Variants of a minibinder against an archaeal PRC-barrel domain protein

Our target is a PRC-barrel domain protein from Archaea, with this sequence: MGKVFAGSIGDKEIVNIDGTVLGDLENIIYEVMTGKLVDLVVKPNSGLDRSKYREDGKFVLIPFSSVVAVKDYIVVDESRAMKK

The minibinder starts as: SRFKGPKLRLLIKDPNLLSKEDQEKITSILEKIEGEDNLSEDEIFNLLNELSKVYKKNGVPIEQAIKNFEKGYMGSEEEKKTFKKAKERFLAQ

Folding the sequences together gives this model.
């Protein structure tokens, strides 16, 4: 079983709960007044349907509320990650 | 992919709340916490104190923000335990 690589989330891939890789973590957005992590800024894989997500230039935004686990990968539930 | 941790962006509802200098300081502190491996409890505690100084200077309460930051902290299980100890120490002072 893989170990969480030491401390840095900047190298982590974003995967759906079914194991499909969505992309690579690029930035984190924090709301400063509350300290809440709001969004992950993700460089999408070429196969990802970007139109299903909120976009920030060439990146997509995945809400932190859709994260279900942080292991060797950041695991999200993509049905909760997509825009409404 | 690179050796450094992710870049942080700050979402700020009031654009006049923080000077550019203070935004950069907050960003730098949070990037250290998220990006550096195996920070000790003392190191995290000191970073939280540095963060608190910027929050206090700007009239922003720190206690709930630290608790929320802990909820979003994506370190390993061991790093989360260390963060929790540092946070509890910070809040108890």
């Amino acid at each position: 079983m893989g170990k969480v690589f030491a401390g840095s989330i900047g190298d982590k891939e974003i995967v759906n709960i079914d194991g499909t890789v969505l992309g690579d973590l690029e930035n984190i957005i924090y709301e400063v007044m509350t300290g809440k992590l709001v969004d992950l800024v993700v460089k999408p894989n070429s196969g990802l349907d970007r139109s299903k997500y909120r976009e920030d230039g060439k990146f997509v935004l995945i809400p932190f509320s859709s994260v279900v686990a942080v292991k060797d990968y950041i695991v999200v539930d993509e049905s909760r990650a997509m825009k409404k | 992919s690179r050796f450094k941790g992710p870049k942080l962006r700050l979402l700020i509802k009031d654009p006049n709340l923080l000077s550019k200098e203070d935004q950069e300081k907050i960003t730098s502190i949070l990037e250290k916490i998220e990006g550096e491996d195996n920070l000790s409890e003392d190191e995290i505690f000191n970073l939280l104190n540095e963060l608190s100084k910027v929050y206090k200077k700007n009239g922003v309460p720190i206690e709930q923000a630290i608790k929320n930051f802990e909820k979003g902290y994506m370190g390993s299980e061991e790093e989360k335990k260390t963060f929790k100890k540092a946070k509890e120490r910070f809040l108890a002072q």

Every structure here is predicted, and every outcome comes from a computed assessment of the interface, with no experiment to confirm it.

1. We begin with the binder mutant p.Leu11Arg/p.Phe69Glu/p.Glu79Leu, which is predicted to be severely damaging. In the starting binder, Leu11 pairs its backbone with target Tyr30 and Val32, Phe69 rests against that tyrosine, and Glu79 has no lasting contact. The mutant cannot be placed reliably, perhaps because two hydrophobic interface residues become charged.

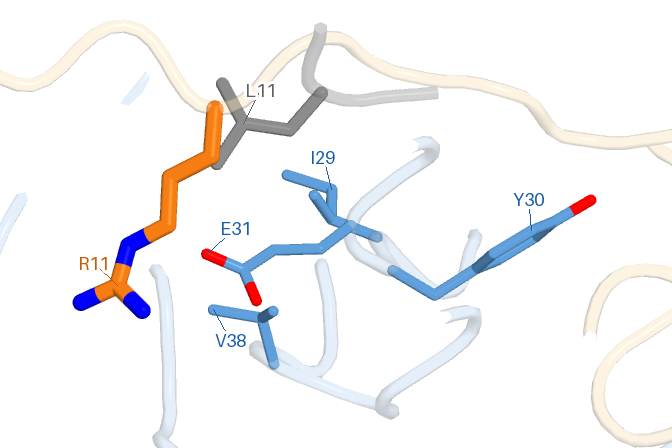
Binder change p.Leu11Arg, with the old side chain in gray, the new one in orange, and target Ile29, Tyr30 and Glu31 in blue. These views use one predicted model apiece and draw its polar contacts as dashes; the description keeps to bonds found in a majority of the models.

2. On its own, p.Leu8Ile far outperforms the start in silico and becomes the working design. Either side chain, on the binder's strand, touches target Ile28 and Tyr30, while binder Tyr55 replaces Ile26 against target Val32. These contacts hardly explain so large a gain; isoleucine's beta branching may favor the strand conformation.

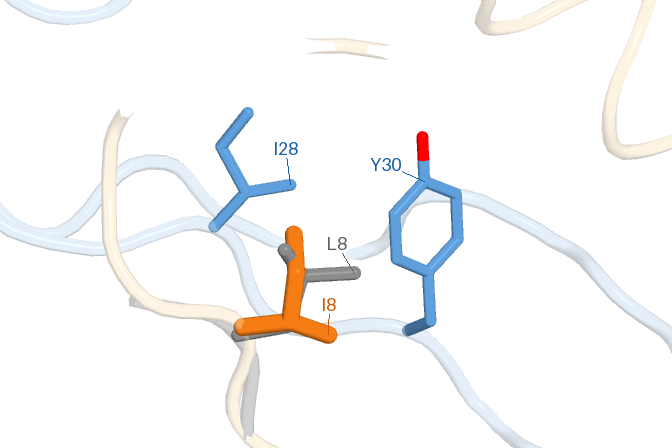
Binder change p.Leu8Ile beside target Ile28 and Tyr30.

3. Next comes p.Arg9Lys/p.Leu10Ala/p.Asn68Val, which is far inferior by the score. In the working design, Arg9 forms a salt bridge with target Asp56, Leu10 grazes target Tyr30, and Asn68 hydrogen-bonds to the backbone of target Thr34. No dependable complex emerges for the mutant. Valine's side chain cannot hydrogen-bond and lysine has a shorter reach, so either could contribute.

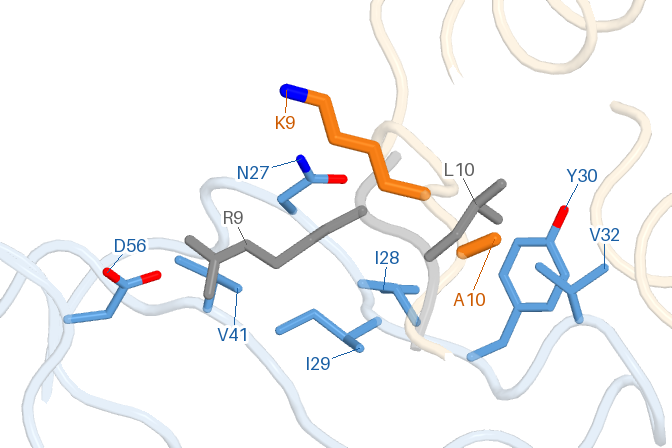
Binder changes p.Arg9Lys/p.Leu10Ala near target Ile29, Tyr30 and Asp56.

4. The pair p.Ile8Val/p.Leu11Tyr is predicted to be tolerated, with no gain to carry forward. Binder Val8, also beta-branched, still touches target Ile28 and Tyr30. Binder Tyr11 preserves the bonds to target Tyr30 and Val32, which run between backbones and need no particular side-chain group.

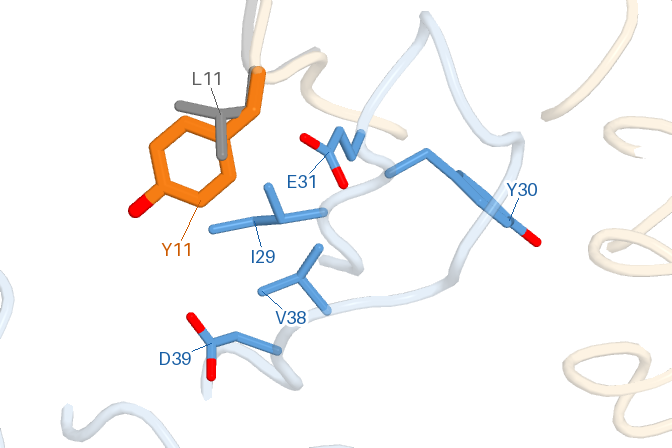
Binder change p.Leu11Tyr beside target Ile29, Tyr30 and Glu31.

5. With p.Pro6Met/p.Leu10Ser/p.Ala65Leu, the expected result is reduced affinity. Binder loop position 6 keeps target Ile9 but trades the hydrophobic Leu25 and Ile28 for Asn27. Binder Ser10 makes only glancing contact, and Leu65 reaches target Thr34. Binder Met74 also exchanges target Ile9 and Phe64 for Ile74, so poorer hydrophobic coverage may be the cost.

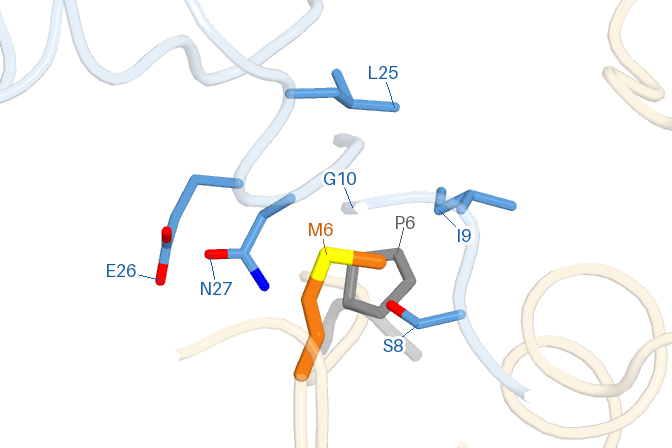
Binder change p.Pro6Met near target Ile9, Leu25 and Asn27.

6. Now take p.Glu34Phe/p.Phe69Ile, which is superior by the score and joins the working design. In the binder's first helix, Glu34 touches target Ile28 and hydrogen-bonds to target Tyr30; Phe34 instead lies against target Leu37, a natural partner for a nonpolar ring. Binder Ile69 retains the contacts with target Tyr30 and Gly35, and binder Tyr55 now hydrogen-bonds to that tyrosine. We cannot divide the credit between the changes.

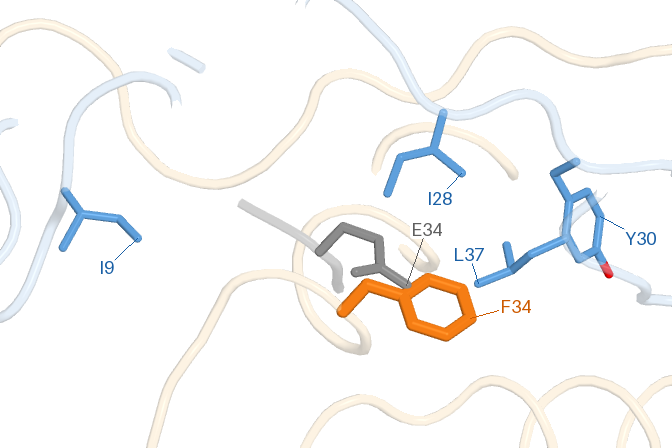
Binder change p.Glu34Phe among target Ile28, Tyr30 and Leu37.

7. The single change p.Leu30Ile is about level in silico and is not kept. Both isomers reach from the binder's first helix to target Tyr30, suggesting that either shape suits this contact.

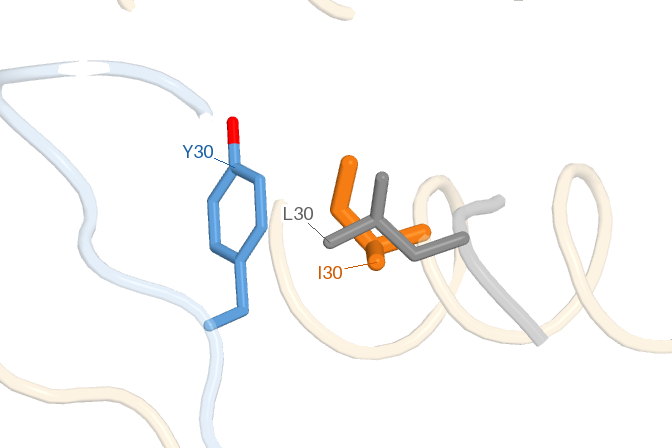
Binder change p.Leu30Ile beside target Tyr30.

8. Mutant p.Phe34Glu/p.Ile69Thr underperforms the working design in silico. Binder Glu34 returns to target Ile28 and Tyr30, giving up Leu37. Binder Thr69 adds a hydrogen bond to the backbone of target Gly35, but Tyr55 loses its hold on target Val32. The added polar bonds apparently fail to repay the lost contacts.

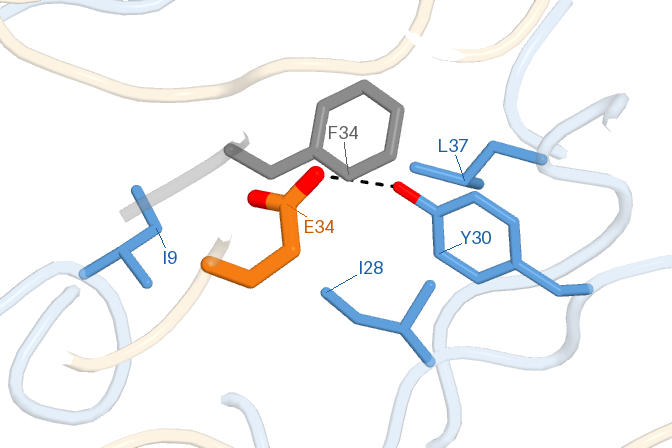
Binder change p.Phe34Glu among target Ile28, Tyr30 and Leu37.

9. We turn to p.Lys4Tyr/p.Leu10Phe, which is expected to reduce affinity sharply. Binder position 4 loses its faint contact with target Phe5 and Ser8, and position 10 moves from target Val32 to Ile28. Binder Leu11 now pairs with target Ile28 in place of binder Lys7. The strand seems to have slipped along its partner, possibly to accommodate the larger ring at position 10.

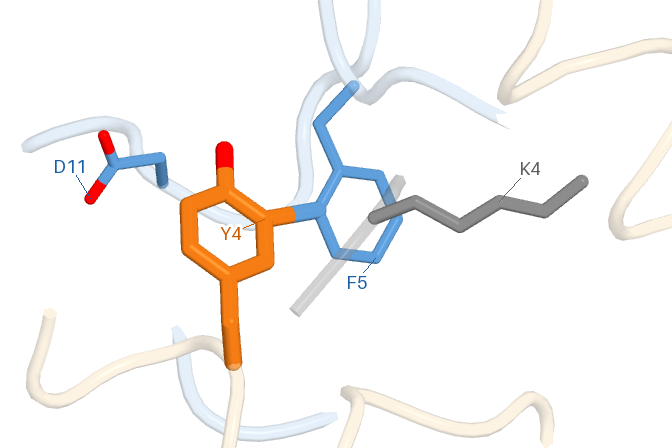
Binder change p.Lys4Tyr with target Phe5 and Asp11.

10. By the score, p.Glu31Thr is far inferior. Neither residue at this binder helix position makes steady contact, yet the binder shifts: its Lys13 gains a salt bridge to target Glu31, and its Tyr55 no longer leans on target Val32. Direct contacts offer no explanation, though threonine's low helix propensity might matter.

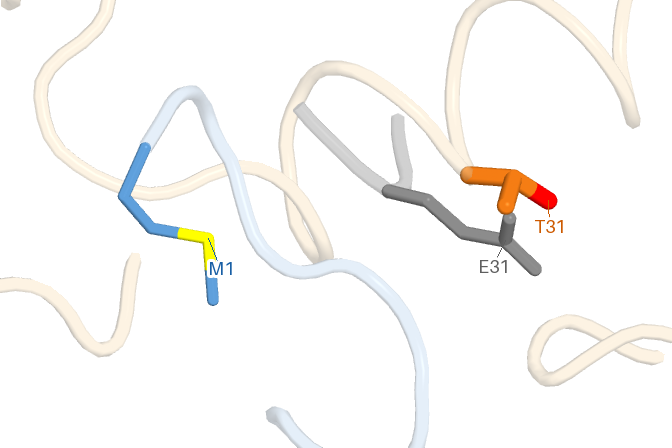
Binder change p.Glu31Thr with target Met1.

11. For p.Leu11Trp, the prediction is strongly damaging. Binder Trp11 keeps target Ile29 and the backbone bond to Tyr30, but loses target Glu31 and the backbone bond to Val32 as the binder moves. Since tyrosine is accommodated here, the larger indole may exceed the available room.

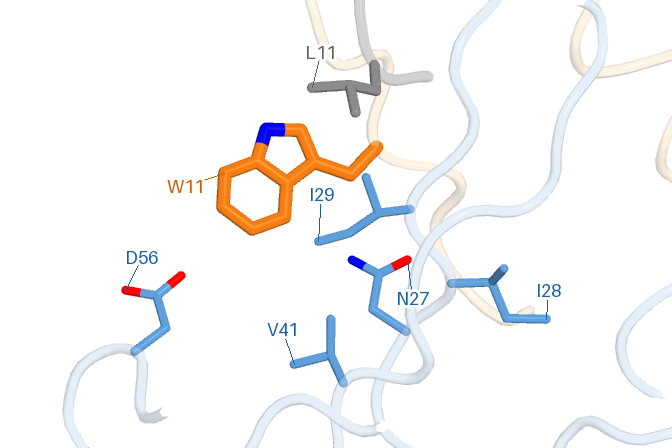
Binder change p.Leu11Trp near target Asn27, Ile29 and Val41.

12. Mutant p.Ser1Thr/p.Arg9Leu/p.Ile12Asn underperforms by a wide margin in silico. Binder Leu9 maintains the strand pairing but cannot form the salt bridge to target Asp56, and the polar Asn12 gives up isoleucine's contact with target Val32. Binder position 1 has no stable contact either way. Both losses could contribute, and the binder's placement shifts as well.

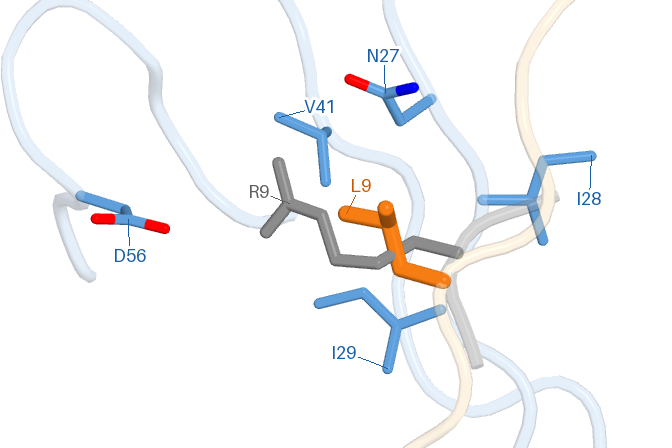
Binder change p.Arg9Leu near target Asn27, Ile29 and Asp56.

13. Next, p.Lys4Pro/p.Pro6Val/p.Met74Gln is predicted to be advantageous, and all three changes enter the working design. Binder Pro4 settles against target Gly7, where lysine only skims target Phe5 and Ser8. Binder Val6 retains target Ile28, and Gln74 retains target Phe64 and Val70. Unchanged binder residues also engage: Arg2 with target Val70, and Phe3 with target Ile28 and Phe64. Relocating the proline may steer the N-terminal loop onto this hydrophobic patch, although no change is tested alone.

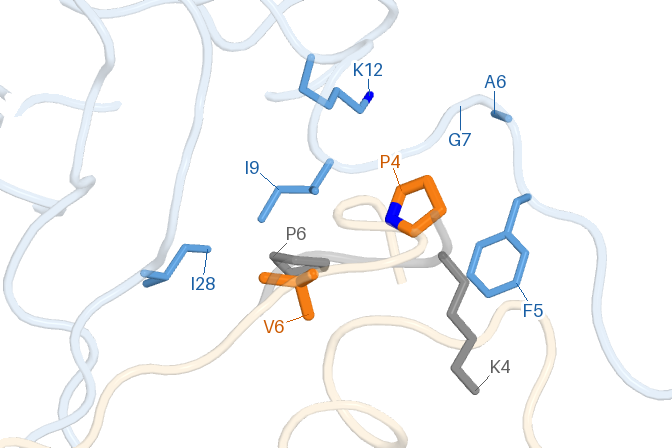
Binder changes p.Lys4Pro/p.Pro6Val near target Gly7, Ile9 and Ile28.

14. The combination p.Pro4Trp/p.Arg9Tyr is expected to reduce affinity. Binder Trp4 leaves target Gly7 and only brushes target Ser8 and Gly10. Binder Tyr9 keeps the backbone bonds and the contact with target Ile29, but has no charge to offer target Asp56. Either loss could account for the decline.

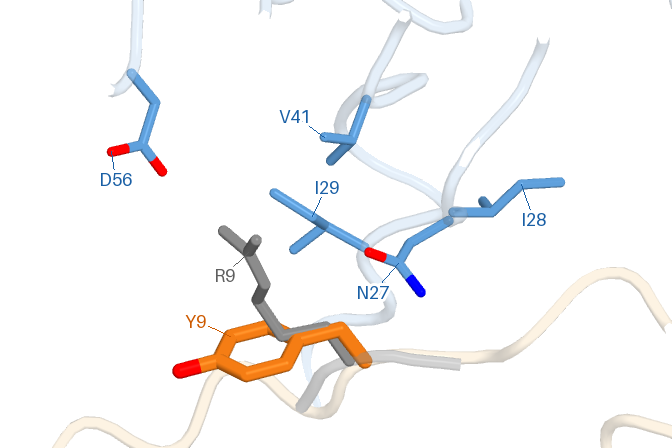
Binder change p.Arg9Tyr near target Ile29 and Asp56.

15. In silico, p.Val6Phe/p.Leu11Met/p.Tyr55Ala underperforms greatly. Binder Phe6 adds target Lys12 and Leu25, but Met11 pairs with target Ile28 and Tyr30 instead of Tyr30 and Val32. Binder Ala55 loses the tyrosine's hydrogen bonds to target Tyr30 and Val32, and Arg2 and Phe3 lose contacts on the hydrophobic patch. With so much rearranged, we cannot blame one change.

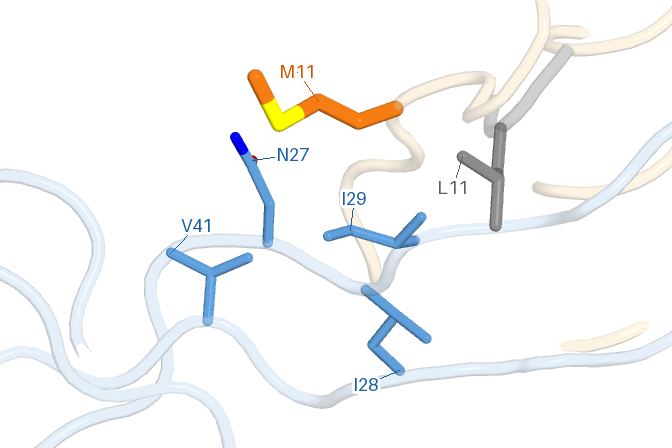
Binder change p.Leu11Met near target Asn27, Ile28 and Ile29.

16. Consider p.Leu11Phe/p.Leu18Ile/p.Glu36Arg, which is predicted to be tolerated and leaves the working design as it is. Binder Phe11 loses target Ile29 but keeps Glu31 and the backbone pairing. Binder Ile18 loosens against target Val32, and Arg36 drops glutamate's contact with target Lys3. These contacts appear dispensable while the strand stays aligned.

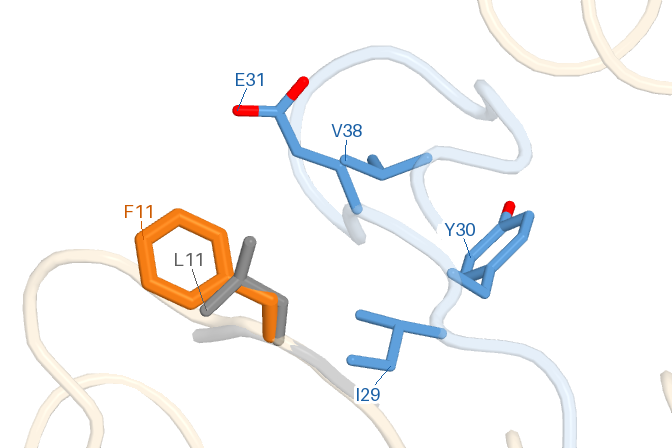
Binder change p.Leu11Phe beside target Ile29, Tyr30 and Glu31.

17. The change p.Gly35Phe is inferior by the score. Glycine, in the binder's first helix, scarcely reaches target Phe5. Phenylalanine meets target Ile9 and Ile28, but with the binder docked differently, suggesting that the original arrangement has no room for the ring.

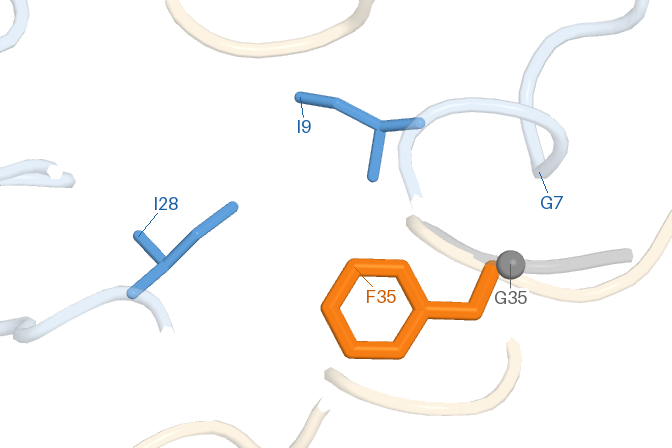
Binder change p.Gly35Phe near target Gly7, Ile9 and Ile28.

18. Mutant p.Phe3Val/p.Tyr55Phe/p.Pro61Ala is predicted to be highly damaging. Binder Val3 loses the ring's contacts with target Ile28, Phe64, Val70 and Ile74. Binder Phe55 still touches target Val32 but lacks the hydrogen-bonding hydroxyl, and Ala61 loses a marginal contact with target Met33. The strand slips, plausibly because anchors at binder positions 3 and 55 weaken together.

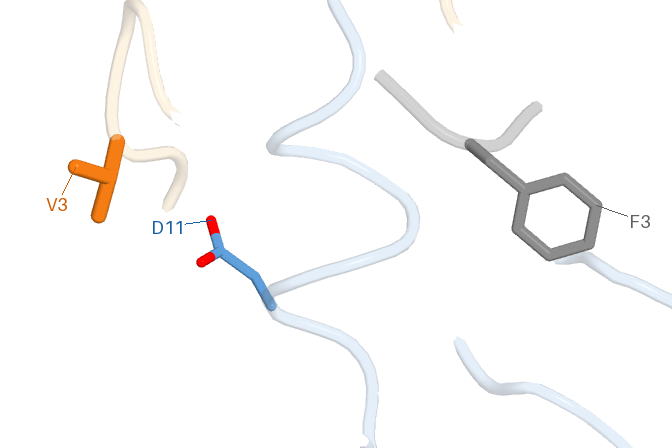
Binder change p.Phe3Val with target Asp11.

The best design overall is mutant 13, which carries p.Lys4Pro/p.Pro6Val/p.Leu8Ile/p.Glu34Phe/p.Phe69Ile/p.Met74Gln. It far outperforms the start in silico, and its interface is predicted with confidence. Its sequence is: SRFPGVKIRLLIKDPNLLSKEDQEKITSILEKIFGEDNLSEDEIFNLLNELSKVYKKNGVPIEQAIKNIEKGYQGSEEEKKTFKKAKERFLAQ

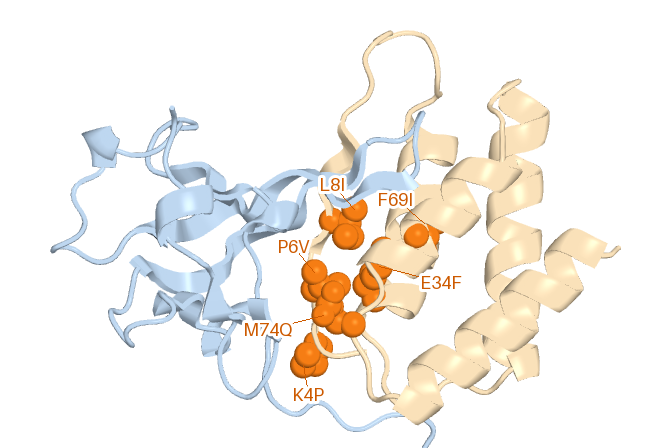
The final complex, with the target in pale blue, the binder in pale orange, and side chains that differ from the start as orange spheres.

So what does this target want? The predictions favor a binder strand whose positions 7, 9 and 11 pair with the backbone of target Ile28, Tyr30 and Val32. Along that strand, they favor a beta-branched residue at 8, arginine at 9 to reach target Asp56, and leucine or a single aromatic ring at 11. Binder Leu10 and Ile12 give target Val32 hydrophobic cover.

Around the strand, the evidence comes mostly from combined changes. The favored binder lays Phe3 on target Ile28, Phe64, Val70 and Ile74, with Pro4 against target Gly7. It presents hydrophobic side chains at 34 and 69 to target Leu37 and Tyr30, respectively. It also keeps hydrogen bonds from Tyr55 to target Tyr30 and Val32, and from Asn68 to target Thr34.

In the binder, the predictions argue against tryptophan at 11, threonine at 31 and phenylalanine at 35, each damaging alone. More broadly, they disfavor changes that slide the strand out of register, even when new contacts appear.